# A minibinder for the hydrophobic patch and arginines of a Kingella Rhs protein

This site on the Kingella type IV secretion protein Rhs mixes two kinds of chemistry. A loop and a helix expose leucine, proline, valine and aromatic side chains, with arginines close beside them. A binder has to cover the greasy surface while leaving those charges either paired or in contact with water.

The target sequence, possibly a single domain of the protein: MPRYLTPAEIALIRPIFRHALDYAAIHIHGRRYLPLQNACTAMSPNGHSYYPRPLYRTDFAHGTWQERHLFIHECSHIWQHRLGYPVRRCGVWLALQGGYIAHRAYRYQHLLAGRHDLAQFNMEQQAQIIADFFTQKLQYQHEDAALKRVLQRFLRNPADAGLLPRRMRL

The starting 71-residue minibinder: MDIIPAALAFLVRLASAYLNGDDDAGPGVRDMVEDFIDLVRDRMTPEMLEDYRRIYGDDPIQRRFFERYLQ

Structure prediction before any mutation:
Amino acid sequence: MPRYLTPAEIALIRPIFRHALDYAAIHIHGRRYLPLQNACTAMSPNGHSYYPRPLYRTDFAHGTWQERHLFIHECSHIWQHRLGYPVRRCGVWLALQGGYIAHRAYRYQHLLAGRHDLAQFNMEQQAQIIADFFTQKLQYQHEDAALKRVLQRFLRNPADAGLLPRRMRL
Amino acid sequence: MDIIPAALAFLVRLASAYLNGDDDAGPGVRDMVEDFIDLVRDRMTPEMLEDYRRIYGDDPIQRRFFERYLQ
């Protein structure tokens, strides 16, 4: 049975996504989205999140920092979907390019020297950047300067559809 | 950033397994298989098609899927 976000989960992510999400409309499923989905992989293809049982938590906001990081990462896909990005279709496109081999689609640090705008990163890189920045900020009271630069427009207005990936690059 | 023939071949085997294994594969699976087919149709170039057929064309699963969905 799907559930809504808990009050603590909303409190965790509302400072991040602010007015860009409809927090009351989000469902969390404690089940796989695809029958053959890896049990260690969450998916958020359609504005909602699907956590296989080993990853599912009744309240991610009270979990470990790794669990909070995963939750923020998946909520970033909900955010992309909310702004009109075809998350499911583009995930298939990244897979066709070999992006999930050795987590290649998630890696962004090698690109930070030349890319200073969130729209220059693919959907998985965006979710990782957001999760890394805000988890670091919340856990260590530290704002990574390179990530803050990339997130400038997001921090100003997360509802700006111009933040969505400009193209799919590894 | 082109389709990698090995990734295409792997996803064809996965899609084939879903389509053949259960008529009630669920709406999420069908949506993803449809996206997969549409994306390959949209992005496959003659060069990628030739590379894929050269490497995988003798595999009956790959040939059957291609003929049915990707021609």

The binder's N-terminal loop and the beginning of helix 1 gather around target L96, and the later turns of helix 1 reach target P35 and L36. Binder helix 2 runs from target Y33 and L34 along the target helix, past its R88, R89, V92 and W93.

All structures and outcomes here come from computation, not experiment. Each mutant is made from, and compared with, the best binder so far, called the baseline.

## Facing the target's R31 to L36 loop

G28E outperforms the starting design in silico. The glycine, in helix 2, only grazes target Y33 and L34, whereas the glutamate lies against Y33 and forms a salt bridge with target R31. The new charge pair probably outweighs the packing lost elsewhere, where binder M1, V29 and M32 let go of target L170, L34 and M43, respectively. This mutant becomes the baseline.

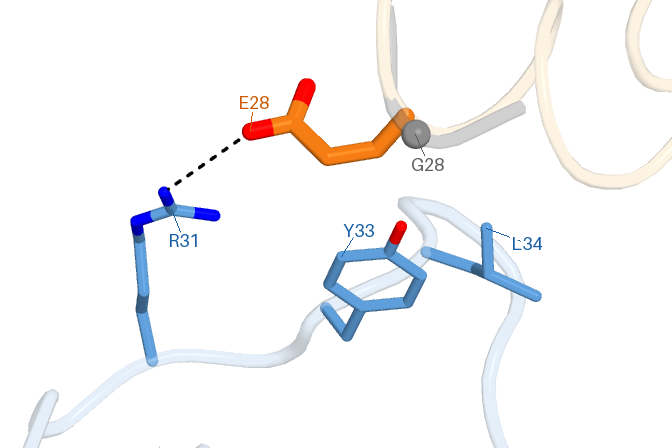
G28E beside target R31, Y33 and L34, with the old side chain in gray, the new one in orange and target residues in blue. The close-ups each come from a single predicted structure, whose polar contacts are dashed; a bond that most other predictions lack is treated as absent in the text.

Y18F+E28L is far inferior by the score. In the baseline, Y18 in binder helix 1 rests on target L34, P35 and L36 and hydrogen-bonds to the L36 backbone. Phenylalanine lacks the hydroxyl, and leucine at 28 cannot pair with target R31. The mutant has no reliable predicted placement, and the two effects cannot be separated.

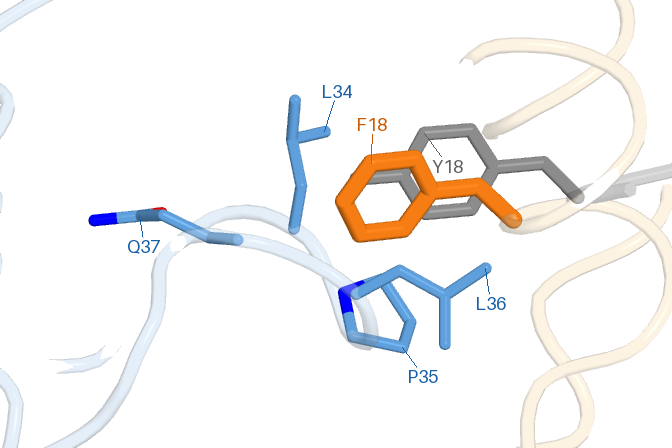
Y18F, laid onto the earlier design's pose, with target L34, P35, L36 and Q37.

## Around target L96 and back across the loop

M1Q+L8A underperforms badly in silico. Binder M1 only brushes target W93, Q97 and R169, but L8 in helix 1 sits against target L96. Trimming that leucine to alanine plausibly removes useful hydrophobic cover, though with paired substitutions and an uncertain complex this remains an inference.

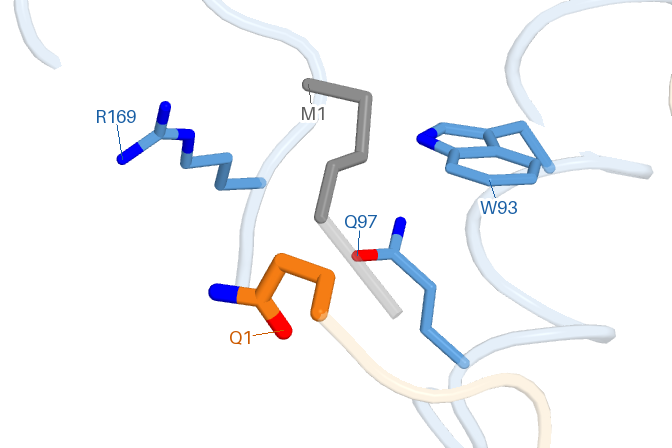
M1Q with target W93, Q97 and R169.

By the score, A7L+V40R is also far inferior. Binder A7 and V40 approach target L96 from different helices, both with small nonpolar side chains. Leucine may crowd that space, and arginine would bring a charge against a hydrocarbon surface. No dependable docking emerges to distinguish these possibilities.

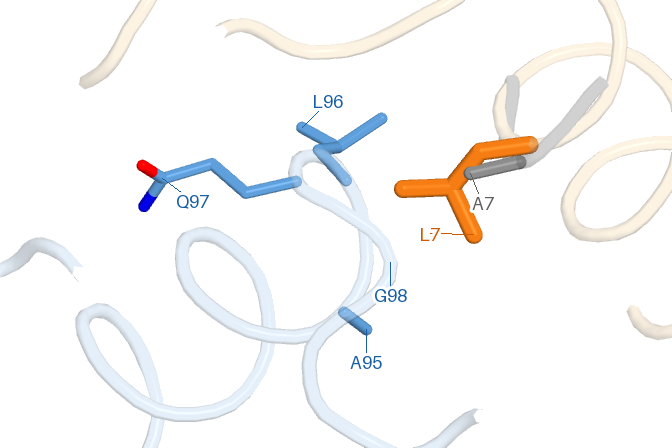
A7L, superimposed on the earlier design's pose, with target A95, L96, Q97 and G98.

E28I+D38A underperforms the baseline in silico by a wide margin. Helix 2 gives up both the glutamate paired with target R31 and an aspartate at the fringe of target R89, and the binder's position becomes uncertain. Less negative charge opposite a basic surface is a reasonable explanation, but neither substitution is isolated.

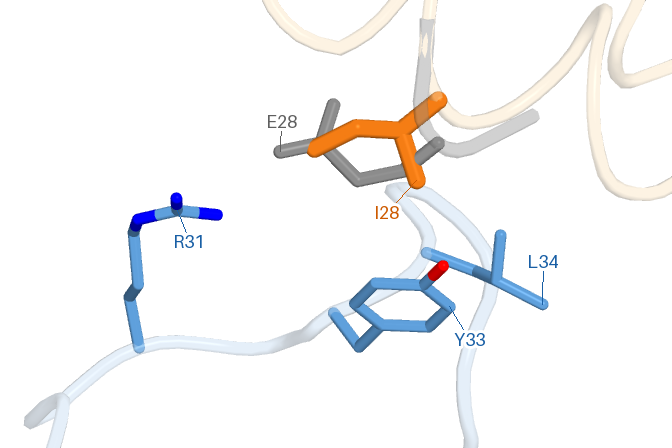
E28I with target R31, Y33 and L34.

L8I+Y18L proves far inferior by the score. Isoleucine at 8, branched closer to the backbone, hardly reaches target L96, which the leucine covered. Leucine at 18 still meets target P35 and L36 but loses L34 and the backbone hydrogen bond, while binder M32 comes off target Y33. Packing thins at both ends of the site, and either loss could matter.

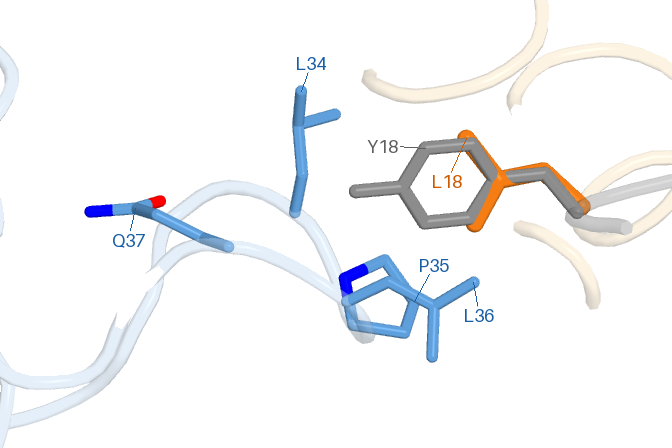
Y18L with target L34, P35, L36 and Q37.

## Along the target helix, from R88 to Q97

D35Q alone underperforms severely in silico. The aspartate, in helix 2, forms a salt bridge with target R88 and lies against target R89. Glutamine can still hydrogen-bond, but it is neutral and longer, and the mutant cannot be placed with confidence. The negative charge is probably what this position contributes.

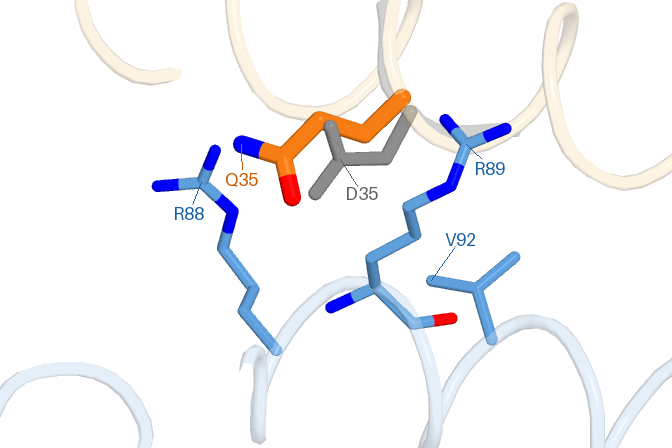
D35Q, laid onto the earlier design's pose, with target R88, R89 and V92.

M1V+A7H is inferior by the score. Valine settles against target Q97, which the methionine only skimmed. Histidine keeps the alanine's contact with target L96, adds target G98 and hydrogen-bonds to both backbones. However, binder I4 loses its main-chain hydrogen bond to target L96 and its contact with Q97, and binder L8 leaves L96 too. The new interactions seem to come at the expense of a well-seated N-terminal segment.

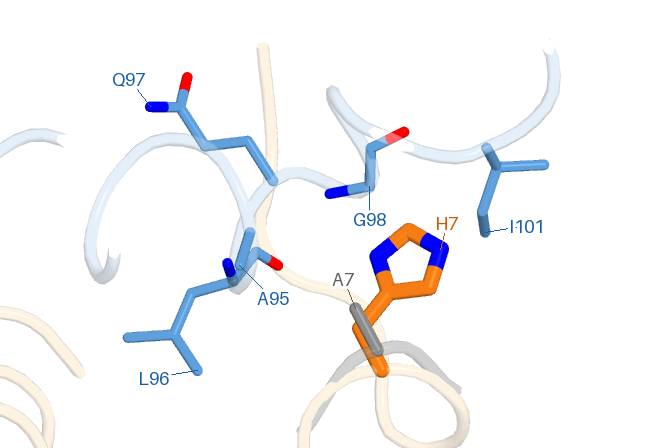
A7H with target A95, L96, Q97, G98 and I101.

With L39Y, the binder greatly underperforms in silico. This helix 2 leucine nestles among target R89, V92 and W93. A longer, rigid ring with a polar tip may not fit there, although the predicted complex is too uncertain to show a particular clash.

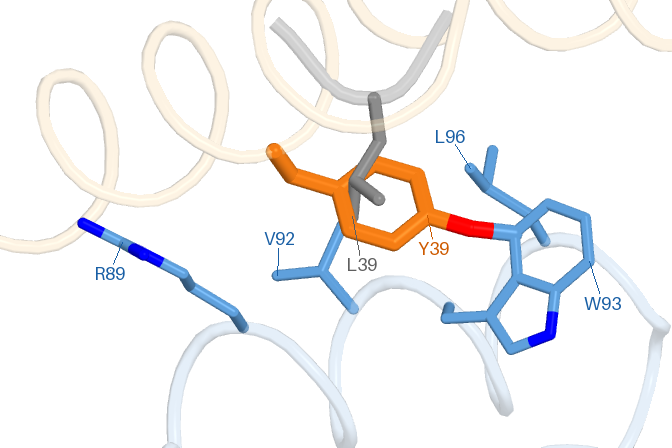
L39Y with target R89, V92, W93 and L96.

D38L comes out far inferior by the score. The aspartate has only a glancing contact with target R89, and the mutant gives no trustworthy pose, so the contacts do not explain a loss this large. Longer-range attraction to the target's arginines may contribute, which would also fit the result for the mutant containing D38A.

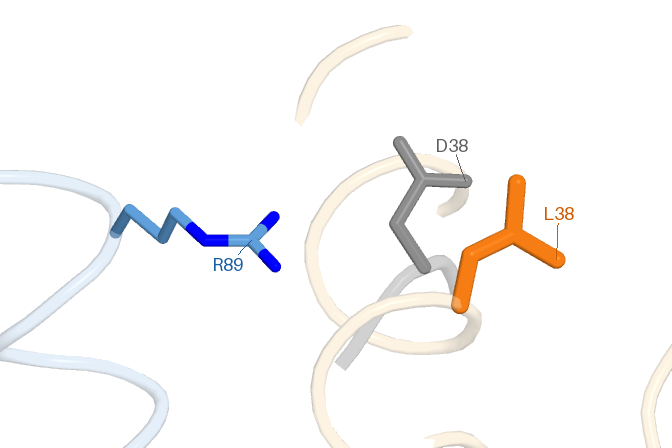
D38L, superimposed on the earlier design's pose, with target R89.

D31R+D38Q likewise underperforms heavily in silico. Binder D31 lies against target R88 and forms a salt bridge with it, so an arginine here would set like charges together, while glutamine neutralizes position 38. The binding mode is unresolved, but the result fits a need for an acidic helix 2.

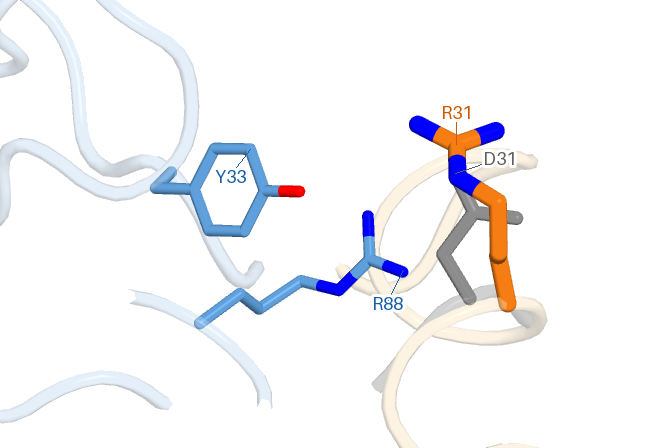
D31R, laid onto the earlier design's pose, with target Y33 and R88.

## Packing over target Y33, L34 and P35

Y18V+M32Y is superior by the score. Valine at 18 keeps only target P35, giving up L34, L36 and the backbone hydrogen bond, which is therefore dispensable in this setting. Tyrosine at 32 meets the same target residues as the methionine did, Y33, L34, R88 and V92, and its broad ring may fill the space between loop and helix more fully.

Nearby, binder L14 gains target L34, binder A17 gains target P35, and binder V29 shifts from P35 to L34. The salt bridge from binder D42 to target R89 disappears. Neither substitution can take sole credit, and both join G28E in the baseline.

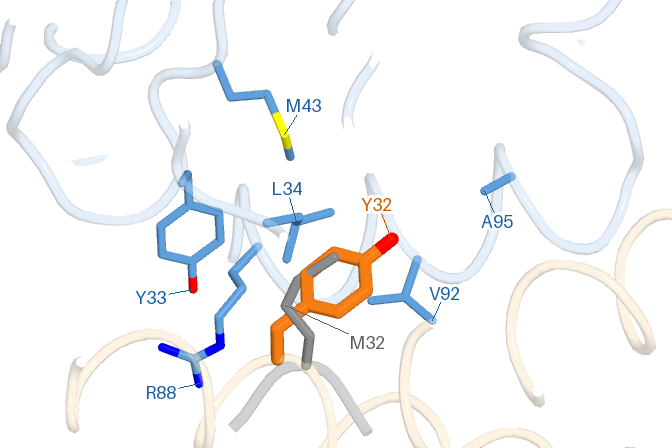
M32Y with target Y33, L34, M43, R88, V92 and A95.

I3W+L14W underperforms this new baseline in silico. Binder I3 lay against target W93 and L96, but tryptophan there finds no lasting contact, and neighboring I4 loses target Q97 and its main-chain bond to L96. At 14, tryptophan keeps target L34, adds L36 and trades packing against P35 for a hydrogen bond to its backbone. Binder V29 replaces A17 on target P35, binder D42 regains target R89, and binder M44 reaches target L96. These gains may be too little to repay the loosened N-terminus.

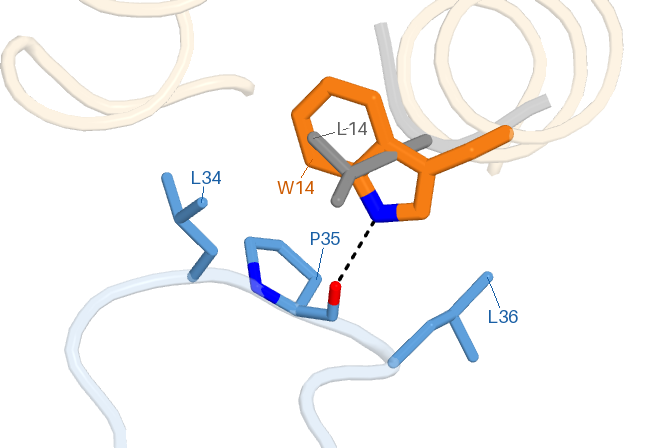
L14W with target L34, P35 and L36.

D23G+V29A outperforms the baseline in silico. Position 23, in the loop between binder helices 1 and 2, has no persistent target contact before or after. Alanine at 29 only skims target Y33 and L34, where valine pressed against L34. The contacts do not account for the gain, though a more flexible turn and a smaller side chain might let the helices settle. Both substitutions are carried forward.

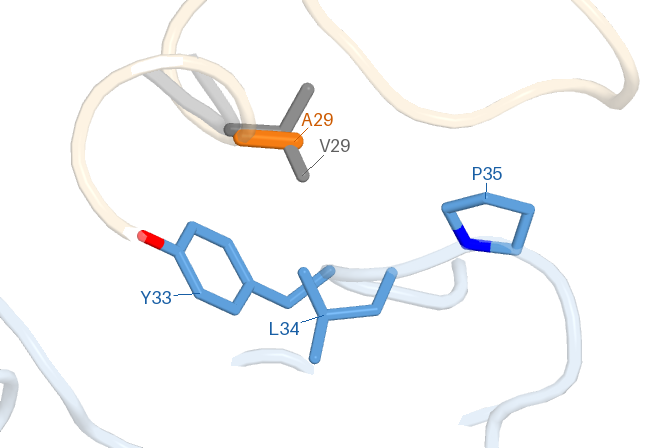
V29A with target Y33, L34 and P35.

## The binder's loops and the acidic face of helix 2

M1D+A25G is about level with the baseline by the score. Binder M1 now rests on target Q97 and L170, and binder A25 on target L34 and P35, while their replacements make only marginal contacts. A new salt bridge from binder D24 to target R32 may offset the lost packing. The baseline stays as it is.

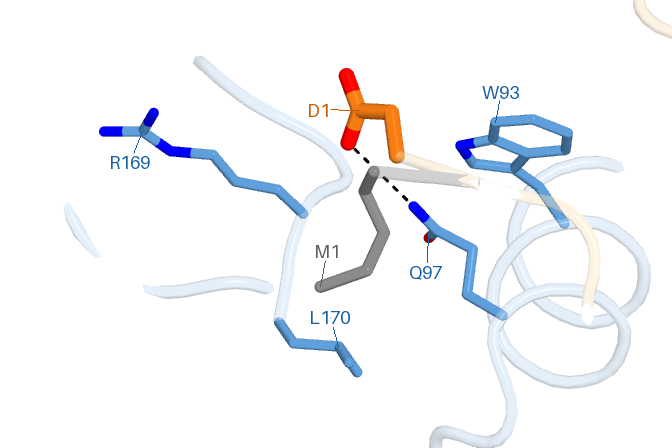
M1D with target W93, Q97, R169 and L170.

Y32F+D35R drastically underperforms in silico. Position 32 loses its hydroxyl, and the aspartate paired with target R88 becomes a positive residue facing both R88 and R89. The complex is no longer predicted reliably. Given D35Q, the charge reversal could be enough to explain this, so the value of the hydroxyl remains unknown.

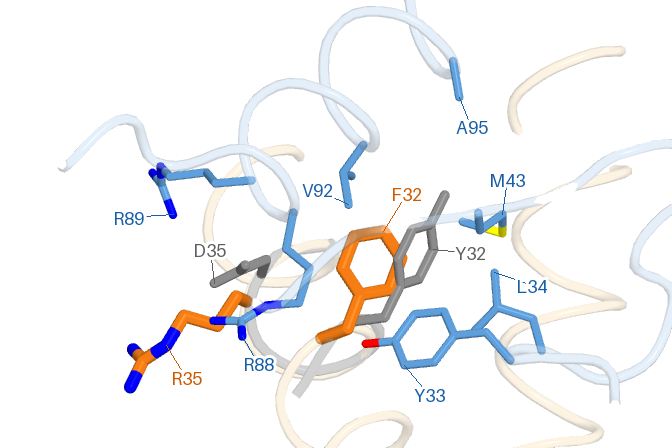
Y32F+D35R, laid onto the earlier design's pose, with target residues including Y33, L34, R88, R89 and V92.

I3T+E28Y is far inferior to the baseline by the score. In the baseline, binder E28 pairs with target R31, lies against target Y33 and Y50, and hydrogen-bonds to Y50, with a backbone hydrogen bond to Y33 as well. Tyrosine retains only that backbone bond. Threonine at 3 exchanges target W93 and L96 for I101, binder M1 leaves target Q97 and L170, and binder I4 loses its main-chain bond to target L96. Both ends of the interface suffer, and either could be responsible.

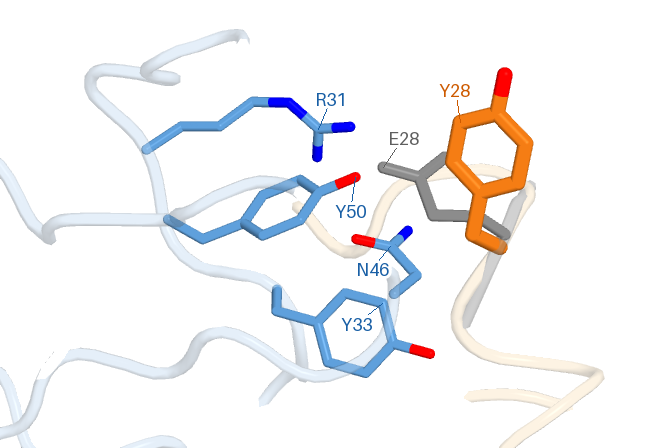
E28Y with target R31, Y33, N46 and Y50.

## The interface as a whole

The best design is Y18V+D23G+G28E+V29A+M32Y. It far outperforms the start in silico, and its interface is predicted with confidence.

Its sequence: MDIIPAALAFLVRLASAVLNGDGDAGPEARDYVEDFIDLVRDRMTPEMLEDYRRIYGDDPIQRRFFERYLQ

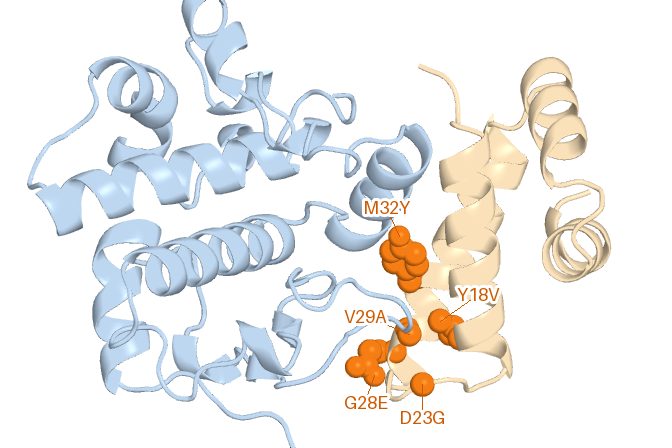
The whole final complex, with the target in pale blue, the binder in pale orange and side chains that differ from the start as orange spheres.

The predictions favor a binder that meets the target's arginines with acids along helix 2: glutamate at 28 for target R31, aspartates at 31 and 35 for target R88, and aspartate at 38 near target R89. Single substitutions support positions 28, 35 and 38, while the case for 31 rests on its contacts and a double mutant.

On the hydrophobic surface, they favor closely fitted nonpolar side chains. Binder I3, A7, L8, L11, F36 and V40 surround target L96, the main chain of binder I4 hydrogen-bonds to it, and binder L39 sits against target V92 and W93. Toward the target loop, the preferred combination is tyrosine at 32 with valine at 18, along with small residues at 23 and 29, each supported only as a pair.

The changes to avoid, by these predictions, are neutralizing or reversing those helix 2 acids, putting a tyrosine-sized ring at 39, and altering size or polarity around target L96. Every mutant seen to lose the main-chain bond from binder I4 underperforms in silico, even when it gains hydrogen bonds elsewhere.